Designing a nanobody against mouse Bspry

The binder covers a patch of strands and loops on mouse B box and SPRY domain-containing protein (Bspry), where aromatic and small side chains lie among charges of both signs.

Target sequence: SPLLTQLWAASVLGSLSGVEEVLIDERTVSPLLHLSEDRRTLTFIAKKSKVCSDEPERFDHWPNALAATAFQTGLHAWIVNVKHSCAYKVGVASDQLPRKGSGNDCRLGHNAFSWVFSRYDQEFCFSHNGYHEPLPLLRCPAQLGMLLDLQAGELVFYEPASGTVLHIHRASFPQVLFPVFAVADQLISIVRGPLAT

Starting nanobody: EVQLVESGGGVVQPGGSLRLSCAASGFTFSSYAMYWYRQAAGIERELIASIYSGGSTNYVDSVKGRFTISRDNSENTMYLQMNSLRAEDTGLYYCASRDIYEGWTFEYDFDYWGQGTLVTVSS

Modelled complex:
Amino acid sequence: SPLLTQLWAASVLGSLSGVEEVLIDERTVSPLLHLSEDRRTLTFIAKKSKVCSDEPERFDHWPNALAATAFQTGLHAWIVNVKHSCAYKVGVASDQLPRKGSGNDCRLGHNAFSWVFSRYDQEFCFSHNGYHEPLPLLRCPAQLGMLLDLQAGELVFYEPASGTVLHIHRASFPQVLFPVFAVADQLISIVRGPLAT
Amino acid sequence: EVQLVESGGGVVQPGGSLRLSCAASGFTFSSYAMYWYRQAAGIERELIASIYSGGSTNYVDSVKGRFTISRDNSENTMYLQMNSLRAEDTGLYYCASRDIYEGWTFEYDFDYWGQGTLVTVSS
Repeated sequence: SPLLTQLWAASVLGSLSGVEEVLIDERTVSPLLHLSEDRRTLTFIAKKSKVCSDEPERFDHWPNALAATAFQTGLHAWIVNVKHSCAYKVGVASDQLPRKGSGNDCRLGHNAFSWVFSRYDQEFCFSHNGYHEPLPLLRCPAQLGMLLDLQAGELVFYEPASGTVLHIHRASFPQVLFPVFAVADQLISIVRGPLAT
Repeated sequence: EVQLVESGGGVVQPGGSLRLSCAASGFTFSSYAMYWYRQAAGIERELIASIYSGGSTNYVDSVKGRFTISRDNSENTMYLQMNSLRAEDTGLYYCASRDIYEGWTFEYDFDYWGQGTLVTVSS
């Protein structure tokens, strides 16, 4: 039930020492994106930046980026402000996610290396390995919380303001996961956690 | 054969209004997300407003509350109503489109661009 789901989310969040400090790894950022100086905001620029350095880690076709922090064990949470974008993906990816090319292997949610909550227009979806599960949200969230429990094998998407769980995915995750992001309209921002639980 | 043609640019004083139009042909307009970009001298193009086939609209903060994007699918035309214009709104305004109907996909290149229409805000 929604009430039990909210109580579960509040209980799990209460067991955390705080929301993780997540910063974007500038070496991974697609040329279609501009990364802010504080490494928290990705802005879609639609035209490849010619000043981007040539990095092996950089996505070169899809407007993706990874966080610098990898998660290997334990319980982790981070929040993304998504109120300014009608086209985005957020979630986790394996370190094995390919970076180069226009194929599905680099396209978040279309491969075995990425697990994402996405928005396009008025449609919301959870995607992994080419399977896309529509999520019938009643309203567009302004912020998305992610909670990753690597021991339990759970990835939870929730709305921080209400504590409402939007989706739970259960899987045997690879040992190393990074927060992953894509944006194709305006911007998304990682929330600095002064409201750590 | 796809064409996007902007019109409605001109010279206006600060505080004034303009309405830009983007006439589209050569594709199924109602299926495409449509976008307005602007480019000031010496600066890269910036996305300022978007409108999706399902009704979502989005604006960069600097124009929110002053600009309104809209579309008329029966006339294959997108509009940008610009009110309370400021000197920093001066630039070349482009319309663009992207066919991303596969749903949950992002394209990093827009399919089509117009040539732009010039807006000058000066006293």

Every structure and binding effect described here is computed, not measured. Numbering runs sequentially along each chain, not by an antibody scheme. Each trial changes the incumbent, the best binder so far, and is judged against it.

1. Problem: In the binder's CDR3 loop, Phe106 rests against target Pro63, Ala87, Tyr88, Lys89 and Ala184, while Phe110 grazes target Phe44. Is the binder predicted to bind better with F106L and F110Y? Solution: No, worse. Leu106 only brushes target His61, and Tyr110 has no lasting contact. Either change could be responsible, and the starting design stays.

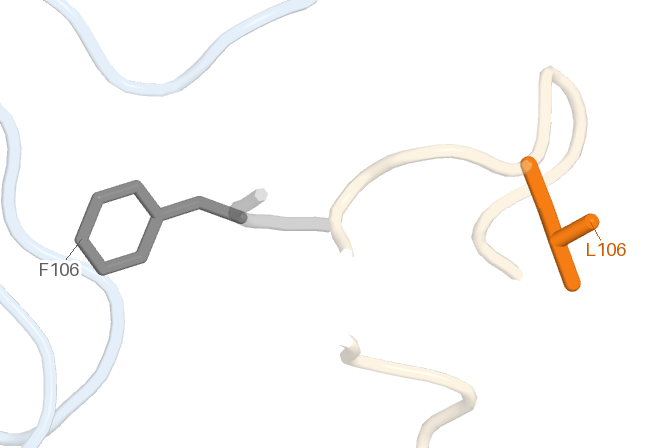
F106L, with the old binder overlaid on the new pose, old side chain gray and new orange; target residues, otherwise blue, are too distant to draw. Each close-up shows one of several predicted models, with close polar atoms joined by dashes; the description keeps to bonds found in a majority of the models.

2. Problem: Binder Thr105 hydrogen-bonds to target Arg107, and Phe106 lies on the patch around target Tyr88. Do T105S and F106L improve predicted recognition? Solution: No; recognition is essentially unaffected, and neither is kept. Both new residues lack steady contacts, so the contacts do not explain this tolerance.

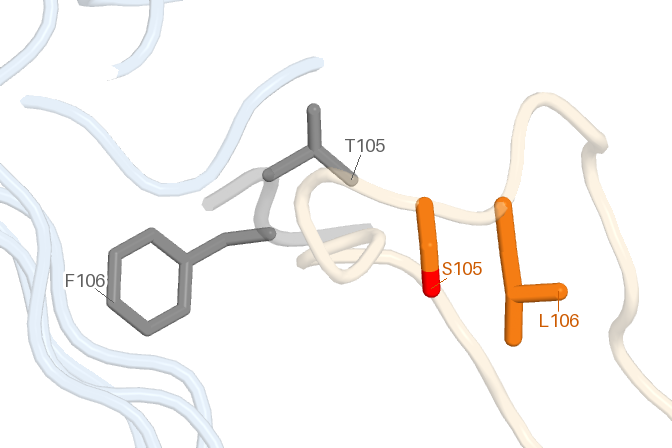
F106L and T105S, old binder overlaid on the new pose, with no target residue near enough to draw.

3. Problem: Binder Thr105 and Phe106 still meet target Arg107 and the Tyr88 patch, so if I introduce T105D and F106W, does predicted binding go down? Solution: No, it goes up, and both are kept. Asp105 forms a salt bridge with target Arg107 and a hydrogen bond with His110. Trp106 covers much of the old patch, reaches target Tyr120 and Ala182, and hydrogen-bonds to the Arg119 backbone. Complementary charge and a broader ring may both help.

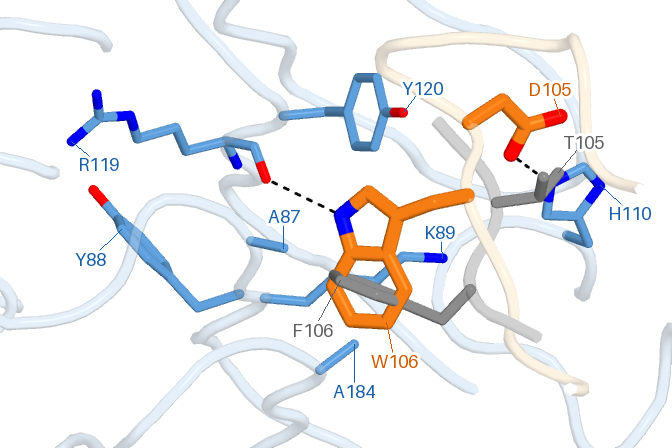
F106W and T105D among target Tyr88, Lys89, His110, Arg119 and Tyr120.

4. Problem: Binder Ile100 has no steady partner, Asp105 pairs with target Arg107, and Trp106 covers the Tyr88 patch. Is binding predicted to be better with I100F, D105T and W106T? Solution: No, far worse, and the incumbent stays. The binder shifts, Phe100 meets target Trp62 and Pro63, and the threonines make almost no contact. Losing both charge pairing and aromatic packing probably outweighs the gain.

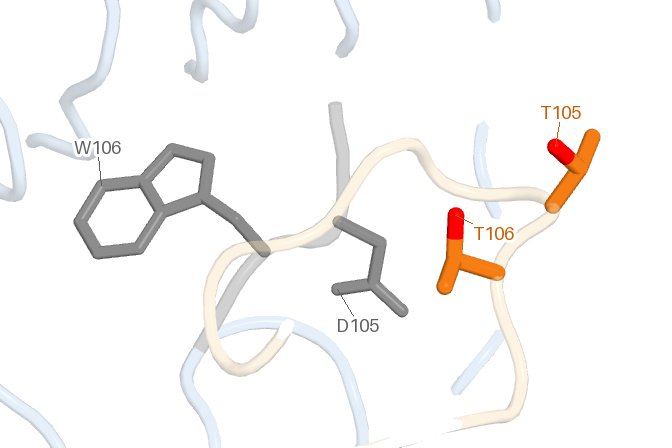
W106T and D105T, old binder overlaid on the new pose, with no target residue in drawing range.

5. Problem: Binder Ser50 hydrogen-bonds to target Asp185, and Ser56 to target Arg119, Asp121 and Gln122. Binder Gly103 grazes target Tyr120, and Trp104 lies against target Cys125 and His132. Do S50R, S56W, G103M and W104Y improve modelled recognition? Solution: No, recognition worsens greatly, and all are discarded. No reliable pose emerges, so the new contacts are unknown. Bulky replacements may crowd out the serines' close hydrogen bonds.

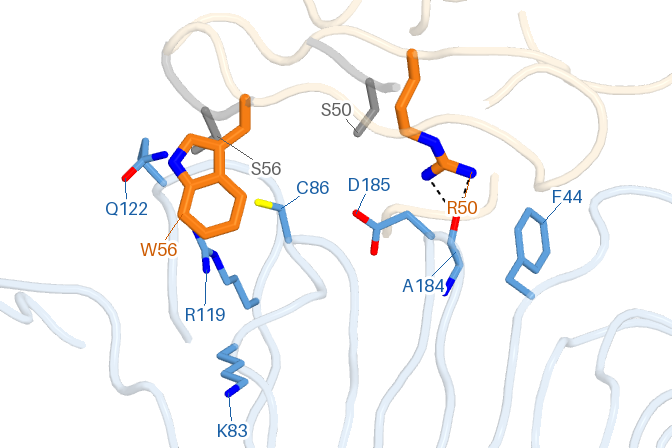
S56W and S50R with target Cys86, Arg119, Gln122 and Asp185.

6. Problem: Binder Asp99 has no steady contact, while Asp105 and Trp106 hold target Arg107 and the Tyr88 patch. If I introduce D99S, D105T and W106T, does computed binding go down? Solution: Yes, it drops, and none is kept. In a shifted pose, the Thr106 backbone bonds to target Arg107, apparently too little to replace the salt bridge and ring.

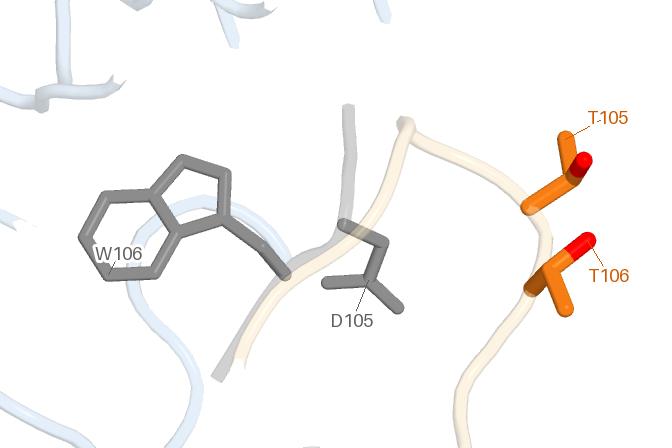
W106T and D105T, old binder superposed on the new pose, with no target residue close enough to show.

7. Problem: Binder Tyr35 lacks a steady partner, whereas Asp105 engages target Arg107 and His110, and Trp106 the Tyr88 patch. Is the binder expected to bind better with Y35S, D105T and W106T? Solution: No, far worse, so the incumbent stands. The threonines only skim the target near Trp62, and binder Trp104 moves onto the vacated patch. Every trial with this threonine pair has shifted the pose, suggesting that positions 105 and 106 together anchor the loop.

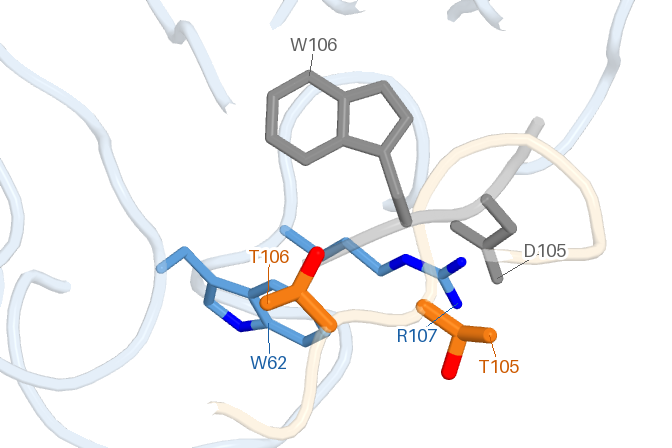
W106T and D105T with target Trp62 and Arg107, old binder overlaid on the new pose.

8. Problem: Binder Tyr35, Tyr101 and Glu102 lack steady contacts, Trp104 meets target Cys125 and His132, and Glu107 grazes target Trp62 and Arg107. Do Y35H, Y101T, E102R, W104Y and E107T improve predicted recognition? Solution: Yes, recognition improves, and all five carry forward. Tyr104 and Thr107 keep their predecessors' partners, Thr101 brushes target Tyr120, and His35 and Arg102 stay unengaged. The unchanged binder Asp99 now hydrogen-bonds to Tyr120, so the loop may sit better, but no single change earns the credit.

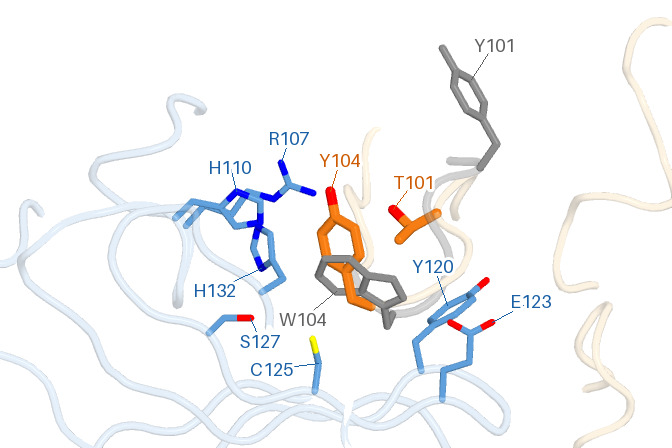
W104Y and Y101T with target Tyr120, Glu123, Cys125 and His132.

9. Problem: Binder Tyr108 rests on target Leu32 and Phe44, so if I introduce Y108I, does predicted binding go down? Solution: No, it holds steady, and Tyr108 stays. Ile108 keeps target Leu32 and trades Phe44 for His61, Trp62 and Pro63. This largely hydrophobic surface seems to accept either side chain.

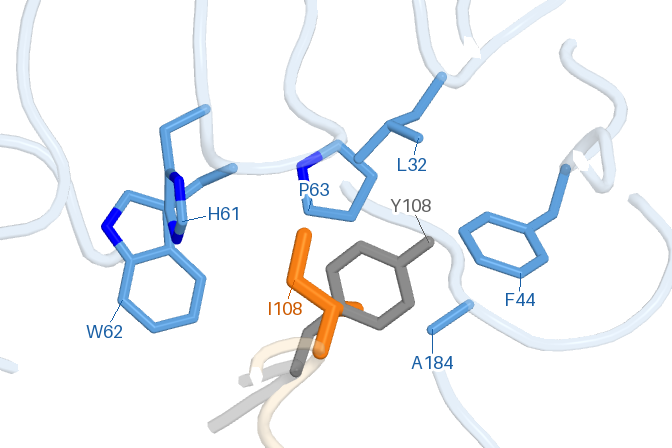
Y108I with target Leu32, Phe44, His61, Trp62 and Pro63.

10. Problem: Binder Thr101 lightly touches target Tyr120. Is binding predicted to be better with T101Y? Solution: No, about the same, so the incumbent remains. The restored tyrosine finds no steady partner, suggesting that threonine's light touch adds little.

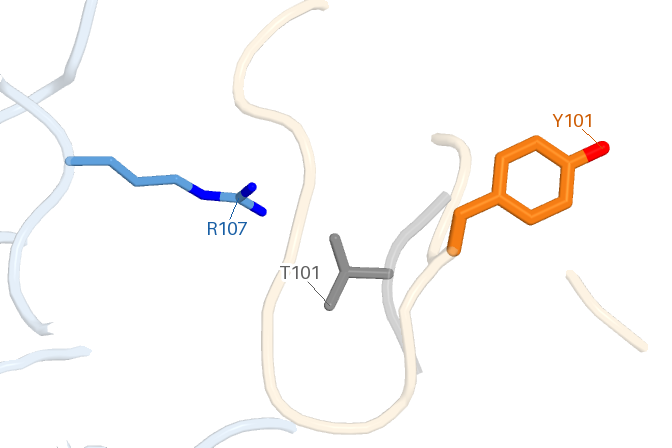
T101Y with target Arg107.

11. Problem: Binder Tyr104 meets target Cys125 and His132, Trp106 covers the Tyr88 patch, and Thr107 grazes target Trp62 and Arg107. Do Y104W, W106F and T107E improve computed recognition? Solution: No; recognition is essentially unaffected, and none is adopted. Trp104 adds target His110, Phe106 occupies much the same patch, and Glu107 brushes target Arg107. Alternative aromatic rings apparently supply similar packing.

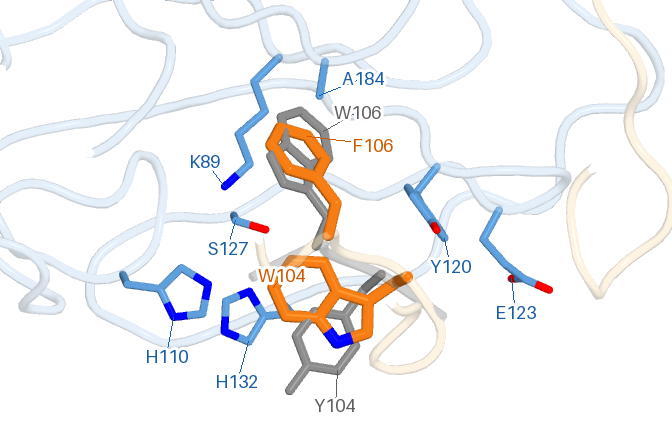
W106F and Y104W with target Lys89, His110, Tyr120, His132 and Ala184.

12. Problem: Binder Thr101 still only grazes target Tyr120, so if I introduce T101K, does modelled binding go down? Solution: No, it goes up, and Lys101 joins the incumbent. It lies against target Tyr120 and forms a salt bridge with Glu123, while binder Tyr104 gains target Pro134. Lysine's length and positive tip probably engage a site that threonine hardly reaches.

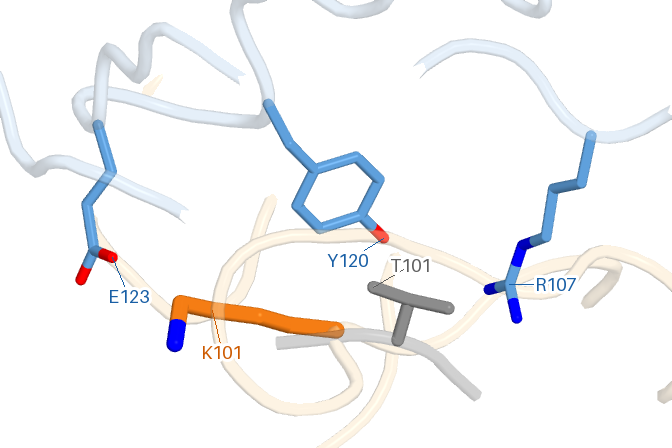
T101K with target Arg107, Tyr120 and Glu123.

13. Problem: Binder Tyr32, in CDR1, has no steady target contact. Is the binder predicted to bind better with Y32N? Solution: No, worse, so Tyr32 stays. Asn32 is equally unengaged, but binder Tyr37 and Arg98 lose interactions with target Ala46, and Asp99 loses its hydrogen bond to target Tyr120. A salt bridge appears between binder Glu44 and target Lys48. The tyrosine may support the binding loops indirectly.

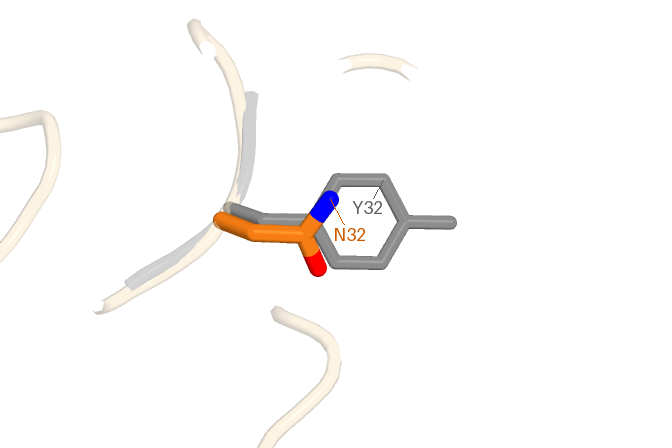
Y32N, with no target residue near enough to draw.

14. Problem: Binder Ile100 brushes target Tyr120, and Arg102 has no steady partner. Do I100L and R102S improve predicted recognition? Solution: No, recognition worsens, and both are dropped. Leu100 still brushes Tyr120, and Ser102 grazes target Arg107. These small differences do not explain the decline.

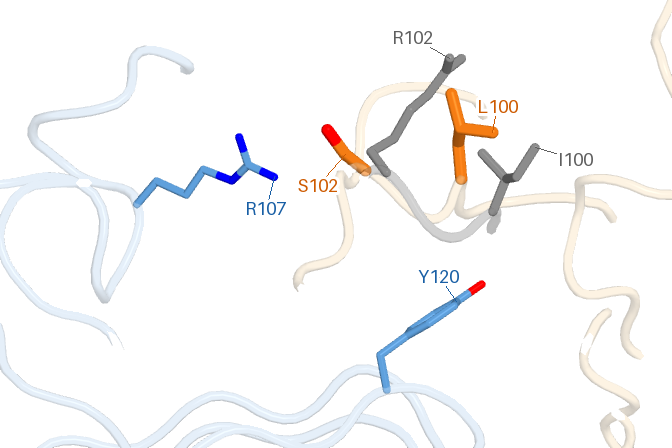
I100L and R102S with target Arg107 and Tyr120.

15. Problem: Binder Ser31 lacks steady contacts, Asp99 hydrogen-bonds to target Tyr120, and Lys101 pairs with target Glu123. If I introduce S31R, D99I and K101Y, does predicted binding go down? Solution: No, it holds steady, and the incumbent stays. Arg31 is unengaged, Ile99 rests on target Tyr120 and Ala184, and Tyr101 on target Tyr120 and Glu123. New packing, with hydrogen bonds gained elsewhere, may offset the lost salt bridge.

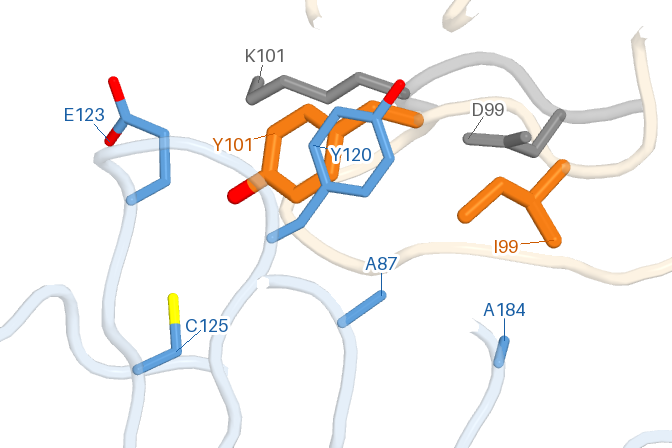
K101Y and D99I with target Tyr120, Glu123 and Ala184.

The best design comes from trial 12 and is predicted to bind far better than the start. It carries Y35H, Y101K, E102R, W104Y, T105D, F106W and E107T.

Final sequence: EVQLVESGGGVVQPGGSLRLSCAASGFTFSSYAMHWYRQAAGIERELIASIYSGGSTNYVDSVKGRFTISRDNSENTMYLQMNSLRAEDTGLYYCASRDIKRGYDWTYDFDYWGQGTLVTVSS

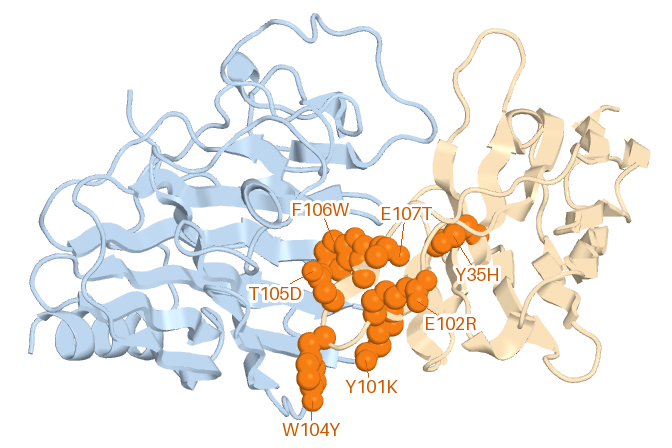
The final complex, target pale blue and binder pale orange, with side chains that differ from the start as orange spheres.

The predictions favor a CDR3 with an acid at 105, facing target Lys89, Arg107 and His110, and an aromatic ring at 106, against target Tyr88, Tyr120 and Ala184. They also favor a long side chain at 101 that reaches target Tyr120 and Glu123, with lysine best supported. Tyrosine or tryptophan suits binder position 104, over target Cys125 and His132, and tyrosine or isoleucine suits 108, beside target Leu32.

In the modelled CDR2, binder Tyr52, Gly54, Ser56 and Asn58 supply hydrogen bonds around target Asp121 and Asp185. The predictions argue against threonines at both 105 and 106 and, less directly, against bulk at 50 and 56. They also favor keeping binder Tyr32 and the Ile100 and Arg102 pair, although these make little or no contact with the target.